Designing a nanobody against a PilZ domain-containing protein

The target is a PilZ domain-containing protein from Acidobacteriaceae: MQKFEYRSPRFPVDLPVHLTVQSATVTGRCREISKEGMKLELPKPMAAGSRGTVSMIYQDQTLEVSVRVAHAGNMHGLKFLYESDKERLAVARLVSALATPQNRLGPVLLS

The starting binder is a nanobody, numbered sequentially along its chain: DVQLVESGGGLVQPGGSLRLSCAASESSFSRKAMAWYRQGPGEQRELVAVIFSSGLIYYADSVKGRFTISRDNAKNMVYLLMSNLRPEDTAVYYCNRNSGDPWGQGTQVTVSS

Co-folded model of the target and the binder:
């Protein structure tokens, strides 16, 4: 192994997430996220190749990004389909917040 | 690039209501999540409500049941109907797409007897 993967870390998380496919929305849990995609626990299976939009909130940051289901199994692996630099930036900001969680735990007023 | 203009703030008594408006100057409004934030005196800006492009809505716990977010995609408008207002809701309110757009000047809401 001559090369180490750098700057593509995967973060274990436990965050509510919504996946919308063809106007139908399901609520699941995001269990892992990186700059390339996420792993979701969904209440029902989704076919590999399905395209949709994920929506989630972390520490007052909103994320809405296009995805494709890359793997369907006990957990669903989703790949981000960046349609704009703005989507790429939104994911980068969220992943950066996970890497440096200082002062992003929110004020006492957040539940 | 997109300009977002907040309006509708004002002075209101506790228990009163206000409707805030957010106008967008450019297209693609319906394909983006839109959010309201607020910043009270000496406080950090906090998320209040989000309406996603799917129509899915989120509210902060502090405003659930009192505030209603909605959008009119034909007019490129997002609204925040605030009911049963409390002194703790006093803040400058901002709308934003969470896409790197600069913050607007906001609209002041003051809840005071």
């Amino acid at each position: 192994m001559q090369k180490f993967e750098y700057r593509s870390p995967r973060f274990p998380v436990d965050l509510p997430v919504h996946l919308t496919v063809q106007s139908a929305t399901v609520t699941g849990r995001c269990r892992e996220i990186s700059k390339e995609g996420m792993k979701l626990e969904l209440p029902k299976p989704m076919a590999a190749g399905s395209r949709g939009t994920v929506s989630m909130i972390y520490q007052d940051q909103t994320l809405e990004v296009s995805v494709r289901v890359a793997h369907a199994g006990n957990m669903h692996g989703l790949k981000f389909l960046y349609e704009s630099d703005k989507e790429r930036l939104a994911v980068a900001r969220l992943v950066s917040a996970l890497a440096t969680p200082q002062n992003r735990l929110g004020p006492v007023l957040l539940s | 690039d997109v300009q977002l203009v907040e309006s509708g703030g004002g002075l209101v008594q506790p228990g009163g209501s206000l409707r805030l408006s957010c106008a967008a100057s450019e297209s693609s409004f319906s394909r983006k999540a839109m959010a309201w934030y607020r910043q009270g005196p000496g406080e950090q800006r906090e998320l209040v409500a989000v309406i996603f492009s799917s129509g899915l809505i989120y509210y902060a716990d502090s405003v659930k049941g009192r505030f209603t977010i909605s959008r009119d995609n034909a007019k490129n408008m997002v609204y925040l109907l605030m009911s049963n207002l409390r002194p703790e809701d006093t803040a400058v309110y901002y709308c934003n797409r969470n896409s790197g757009d600069p913050w607007g000047q906001g609209t002041q809401v003051t809840v005071s007897s």

All structures and binding outcomes here are predictions from modelled complexes, not measurements.

Does predicted binding go up, down or stay flat with S53I+S99Q? Down, by a lot. The binder's S53, in CDR2, hydrogen-bonds to target E64 through both backbone and side chain, while S99, in CDR3, only grazes target R93. Isoleucine has no hydroxyl to offer E64, which may be the trouble, but the mutant finds no reliable placement and neither mutation can be singled out.

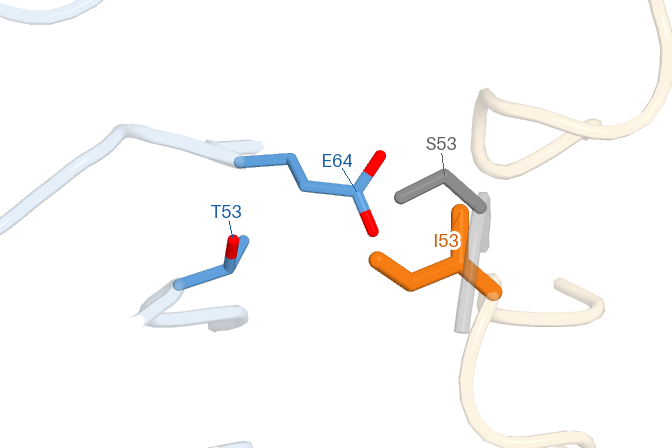
S53I beside target T53 and E64, with the old side chain gray, the new one orange and target residues blue. The close-ups each come from a single predicted structure, whose polar contacts are dashed; the text follows the consensus of the predictions, so the two can differ.

Does A33L+Y58H weaken the modelled interaction? No, it tightens, and this mutant becomes the running best. In CDR1, leucine keeps alanine's packing and backbone hydrogen bond with target E64 and also reaches target T62. In CDR2, histidine rests on target I57 just as tyrosine did, while binder S54 loses touch with target T20. Fuller coverage of the strand by leucine is a plausible explanation, though the two mutations share the credit.

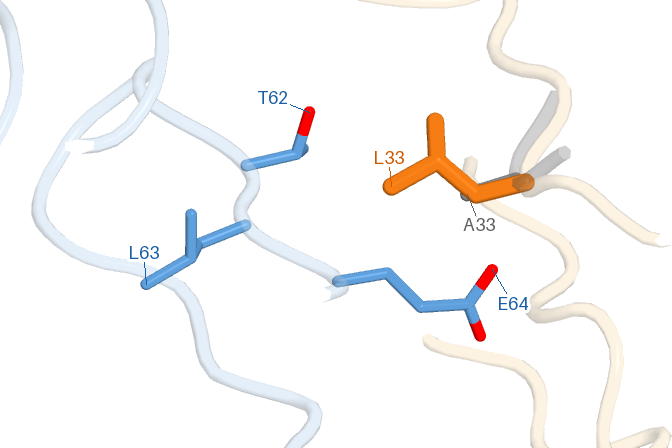
A33L with target T62, L63 and E64.

Does R31G+V50E enhance predicted binding? No, it reduces it severely, leaving no dependable complex. R31 in CDR1 hardly meets target E64, whereas V50 in CDR2 sits against target I57 and T62. Burying a charge on that largely nonpolar patch is probably costly, although glycine could also loosen CDR1.

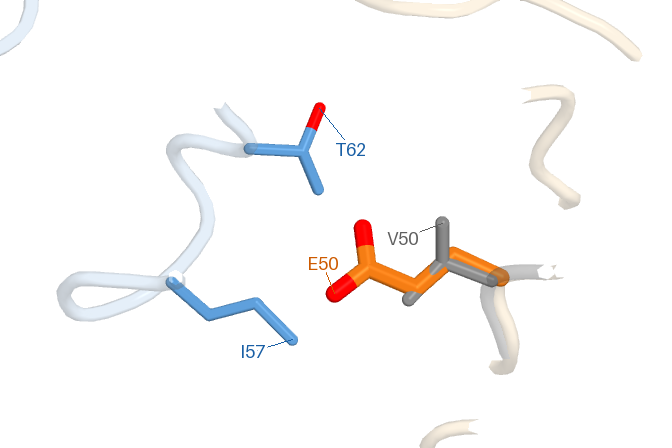
V50E laid onto the earlier design's pose, with target I57 and T62.

Which way does F52P+D101G move predicted binding? Far down, with no convincing docked arrangement. The ring of F52 in CDR2 spans target S55, I57 and E64, and D101 in CDR3 forms a salt bridge with target K86. Proline cannot cover the same surface and constrains the backbone, while glycine gives up the charge. Either could contribute.

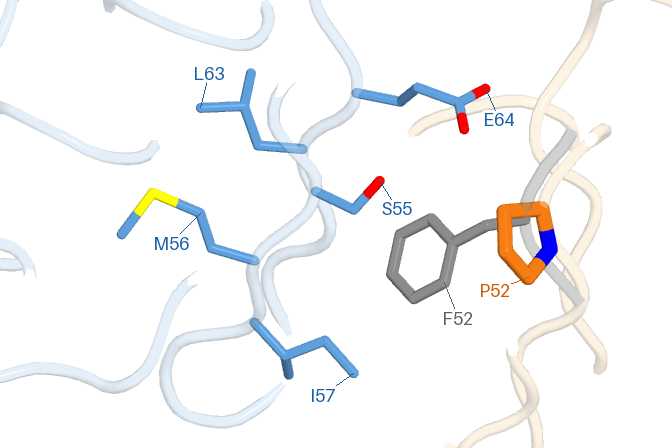
F52P laid onto the earlier design's pose, with target S55, M56, I57, L63 and E64.

Is the modelled interaction weakened by L33F+L56F? Yes, it is. F33 touches target T62 and E64 as leucine did, and F56 in CDR2 adds target T25 to its contact with H18. Around T62, binder F52 moves in and framework residue L47 loses contact. The bulkier rings may disturb the fit, but the contacts give no clear cause.

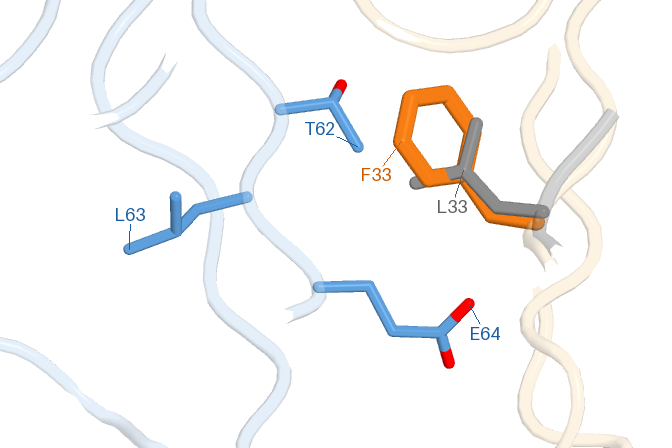
L33F with target T62, L63 and E64.

Is G100R expected to enhance binding? No, it is essentially unaltered, and the mutation is not kept. Glycine at this CDR3 position only brushes target L89. Arginine lies against R93 on a target helix, bringing positive charges together. Binder K32 also gains a salt bridge to target E83, and S54 regains target T20. The added contacts and the repulsion may roughly cancel.

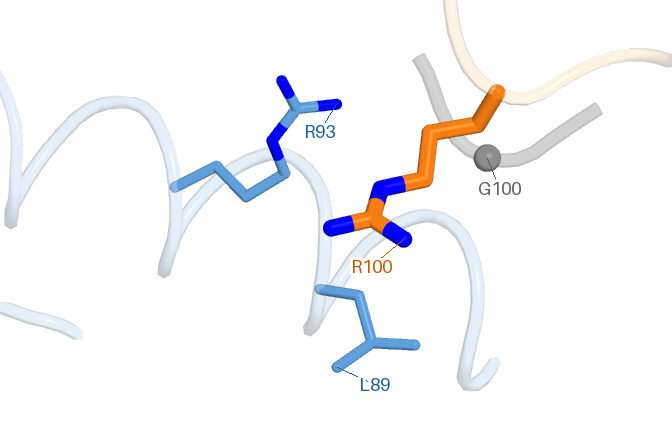
G100R with target L89 and R93.

Up, down or flat: what is the prediction for L33I+F52M? Sharply down, and the binder has no well-defined position. Both replacements are hydrophobic, but isoleucine branches closer to the backbone than leucine, and methionine trades a flat ring for a flexible chain. The original residues both pack against target E64 and its neighbours, so this surface seems to need the right shape as well as greasiness.

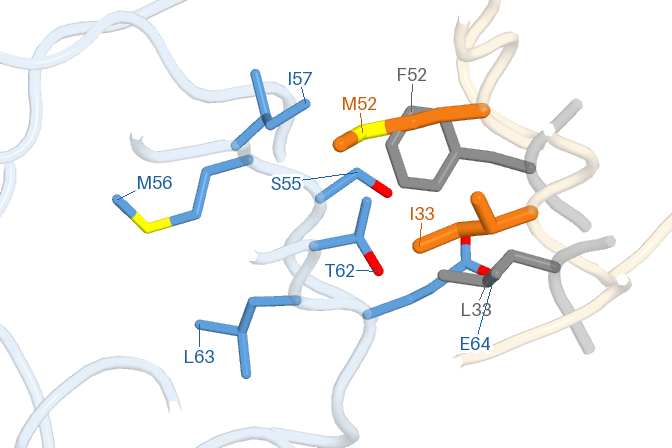
F52M and L33I with target S55, M56, I57, T62, L63 and E64.

Does L56I+G100F weaken the predicted interaction? No, it strengthens it, and both mutations enter the running best. I56 holds target H18 and extends to T25. F100 packs against target L89 and A90, nonpolar helix residues that glycine left mostly uncovered. Both changes plausibly bury more surface, and their separate contributions are unknown.

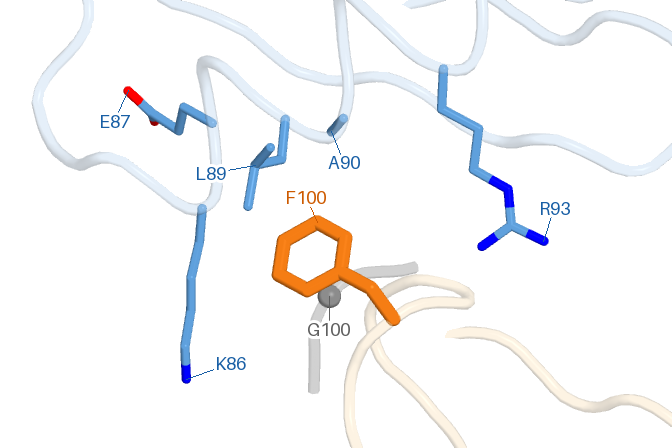
G100F with target K86, E87, L89, A90 and R93.

Does F52L+S53W improve binding in the model? No, it reduces it greatly, and the binder shifts. L52 leaves target S55, I57 and E64 for H18, while W53 loses the hydrogen bonds to E64 and merely skims target S23. Binder L33 also comes off target T62 and L63, and framework Y37 loses its hydrogen bond to the backbone of target D60. Changing this CDR2 pair appears to unseat the wider interface.

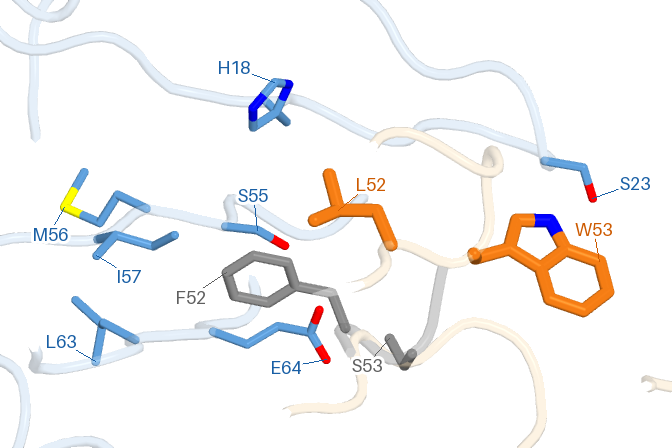
F52L and S53W with target H18, S23, S55, M56, I57, L63 and E64.

Does R31N+M34I send predicted binding up, down or neither? It stays flat, so the running best stands. Asparagine, like arginine, scarcely reaches target E64, and neither side chain at 34 has a lasting target contact. Binder V50 slips off target I57 without evident cost. These CDR1 positions seem peripheral to recognition.

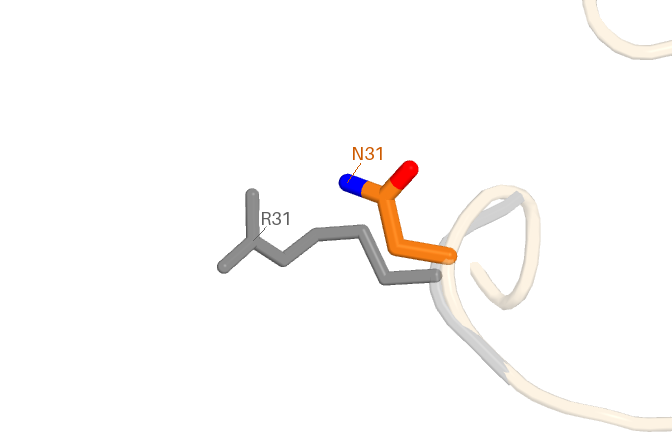
R31N, with no target residue close enough to be drawn.

Does F52N+S53Q weaken the computed interaction? Yes, drastically. New hydrogen bonds do form: N52 to target S55, and Q53 to target T20, S55 and the backbone of T53. But the ring's packing and the bonds from 53 to target E64 disappear, and binder V50 leaves target T62. Polar groups must shed water to pair up, so the new bonds probably repay little of what is lost.

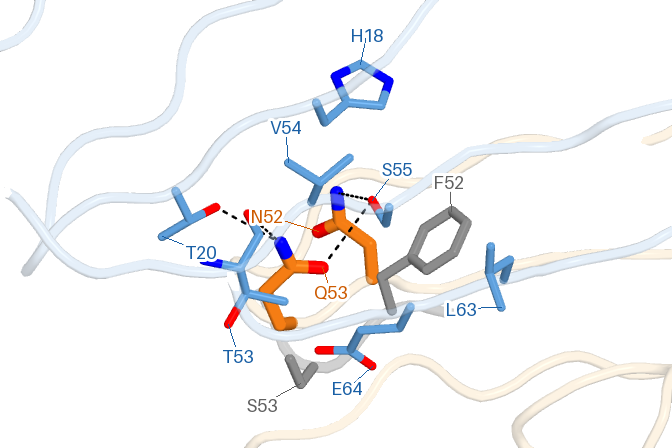
S53Q and F52N with target H18, T20, T53, V54, S55, L63 and E64.

Does N98D enhance modelled binding? No, it reduces it. In the running best, this CDR3 asparagine has no consistent target contact, and aspartate only just reaches target K86, without a salt bridge. The contacts from binder L33 to target L63 and binder Y37 to target D60 vanish. An unpaired charge may be unwelcome here, though the contacts leave the cause uncertain.

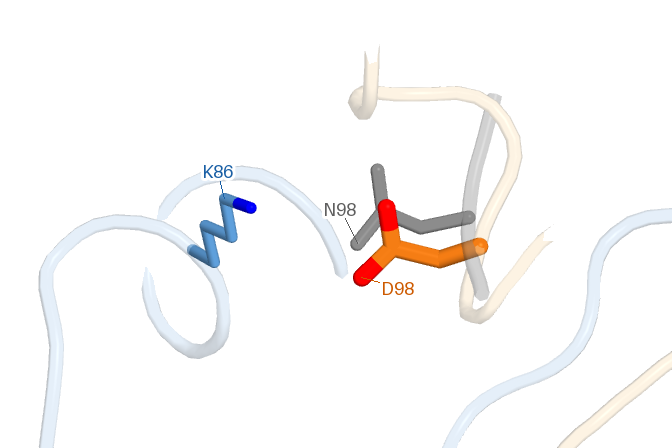
N98D with target K86.

Up, down or flat for predicted binding with S54T? Flat, and serine stays. This CDR2 serine hovers near target T20, T25 and E64, and threonine's extra methyl group lets it pack on target T20 and T53. The same L33 and Y37 contacts vanish as with N98D, suggesting that their loss alone does not explain that mutant's decline.

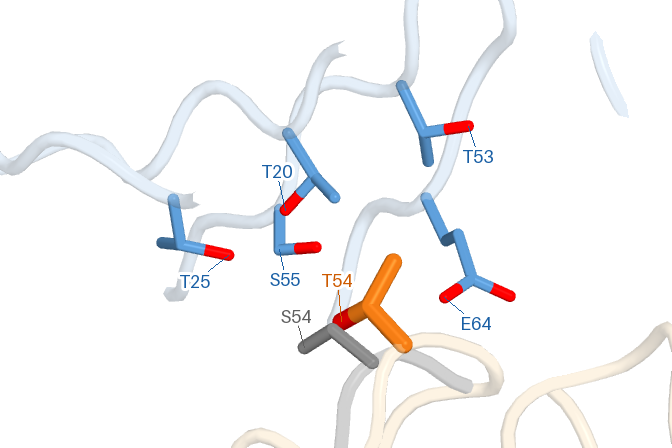
S54T with target T20, T25, T53, S55 and E64.

Is I56T+S99F predicted to weaken the interaction? Yes, it weakens it. The smaller T56 keeps target H18 but loses T25. F99 gives up serine's hydrogen bond to target R93, instead lying on target Q61 and pairing its backbone with that of T62. The binder shifts and its F52 comes away from target E64, so the new CDR3 contacts may come at the expense of the fit in CDR2.

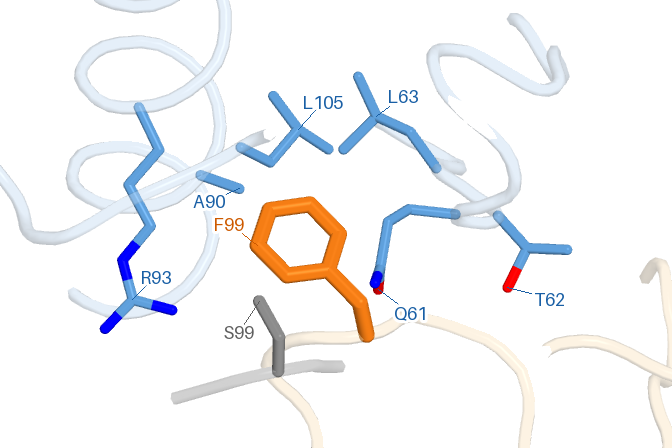
S99F with target Q61, T62, L63, A90, R93 and L105.

Does L33V+R97D enhance predicted binding? No, it reduces it. In CDR3, aspartate replaces a like-charge encounter with target K86 by a salt bridge, although binder K32 now sits near that lysine. Valine retains target E64 but falls short of T62 and L63. Losing leucine's reach may outweigh the better charge pairing, but R97D is not tested alone.

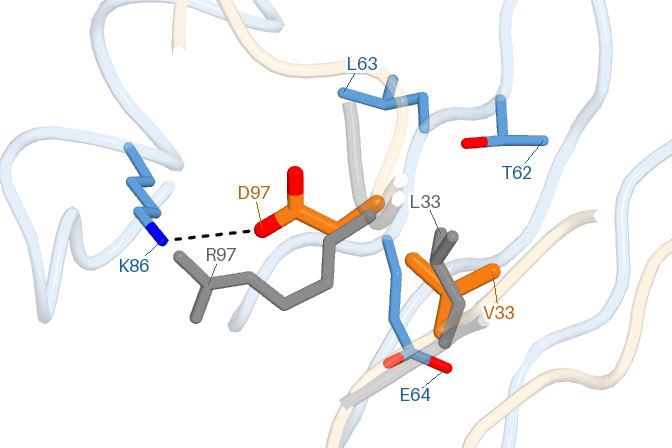
L33V and R97D with target T62, L63, E64 and K86.

How does S53F+F100V affect predicted binding: up, down or flat? Down. F53 keeps the backbone hydrogen bond to target E64 but cannot make the side-chain one. V100 still covers target L89 and A90 and adds R93, while binder S99 loses its bond to R93. With the helix still covered, the missing hydroxyl at 53 is a reasonable suspect.

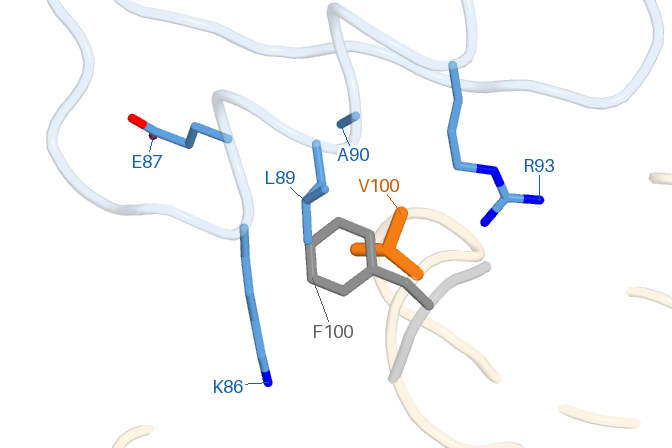
F100V with target K86, E87, L89, A90 and R93.

Does L33M+F100D loosen the modelled interaction? Yes, it does. Methionine keeps target T62 and E64 but misses L63. D100 forms a salt bridge with target R93 and touches K86, abandoning L89 and A90. Binder Y37 and V50 also lose contact with target D60 and I57, respectively. The salt bridge apparently cannot make up for the combined losses.

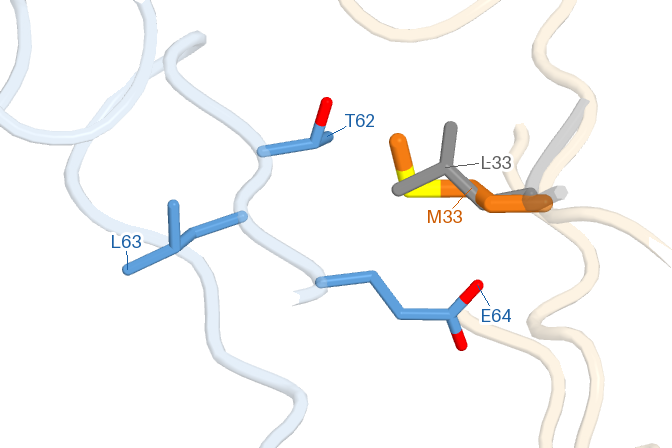
L33M with target T62, L63 and E64.

Does S99K enhance predicted binding? Yes, it does, and it joins the running best. Serine's hydrogen bond to target R93 gives way to one from lysine to the backbone of target Q59, and the long side chain lies along D60 and Q61. Binder R97 and N98 gain hydrogen bonds to target T62, and F100 moves from target L89 and A90 to Q61. Lysine seems to suit this acidic turn and to draw CDR3 onto the adjoining strand.

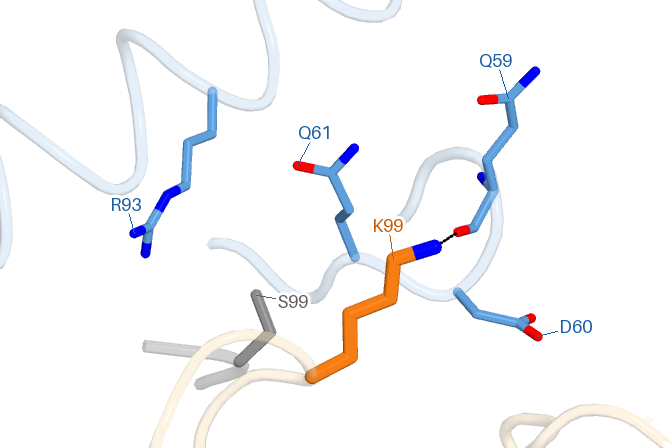
S99K with target Q59, D60, Q61 and R93.

Is predicted binding up, down or flat with K32H+D101Q? Flat, so neither mutation is kept. At 32 in CDR1, both side chains make only glancing contact with target E64. D101 no longer has a steady partner, and glutamine just brushes target K86. With so little engagement, there is probably little to gain or lose.

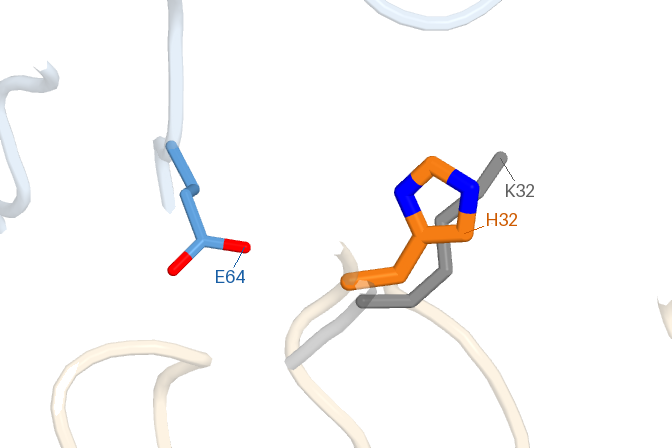
K32H with target E64.

The best design overall carries A33L+L56I+Y58H+S99K+G100F. It has a confidently modelled interface and is predicted to bind far better than the start: DVQLVESGGGLVQPGGSLRLSCAASESSFSRKLMAWYRQGPGEQRELVAVIFSSGIIHYADSVKGRFTISRDNAKNMVYLLMSNLRPEDTAVYYCNRNKFDPWGQGTQVTVSS

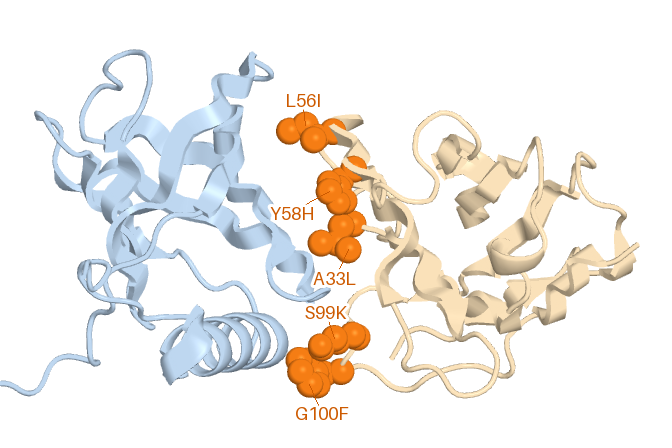
The whole final complex, with the target pale blue, the binder pale orange and side chains that differ from the start as orange spheres.

The predictions favor a binder that closely covers the target's strands and turn from S55 to E64. At binder position 33 they favor leucine, which spans target T62, L63 and E64. They also favor the ring of F52 over target S55, I57 and E64, and the small hydroxyl side chain of S53 bonded to E64. Every mutant replacing one of these three is predicted to bind worse, though each carries two mutations. Around them, nonpolar L47 and V50 cover target I57 and T62, H58 rests on I57, I56 reaches target H18 and T25, and Y37 bonds to the backbone of target D60.

In CDR3, the clearest predicted gain from a single mutation is lysine at 99, lying along target Q59 to Q61. It is supported by hydrogen bonds from binder R97 and N98 to target T62, and by F100 against target Q61 and R93. Binder positions 31, 32, 34 and 54 appear to tolerate the changes tried, as does 101 once K99 is present. The predictions argue against aspartate at 98 and, less directly, against a charge at 50, bulk at 53, or trading close packing for extra hydrogen bonds or salt bridges.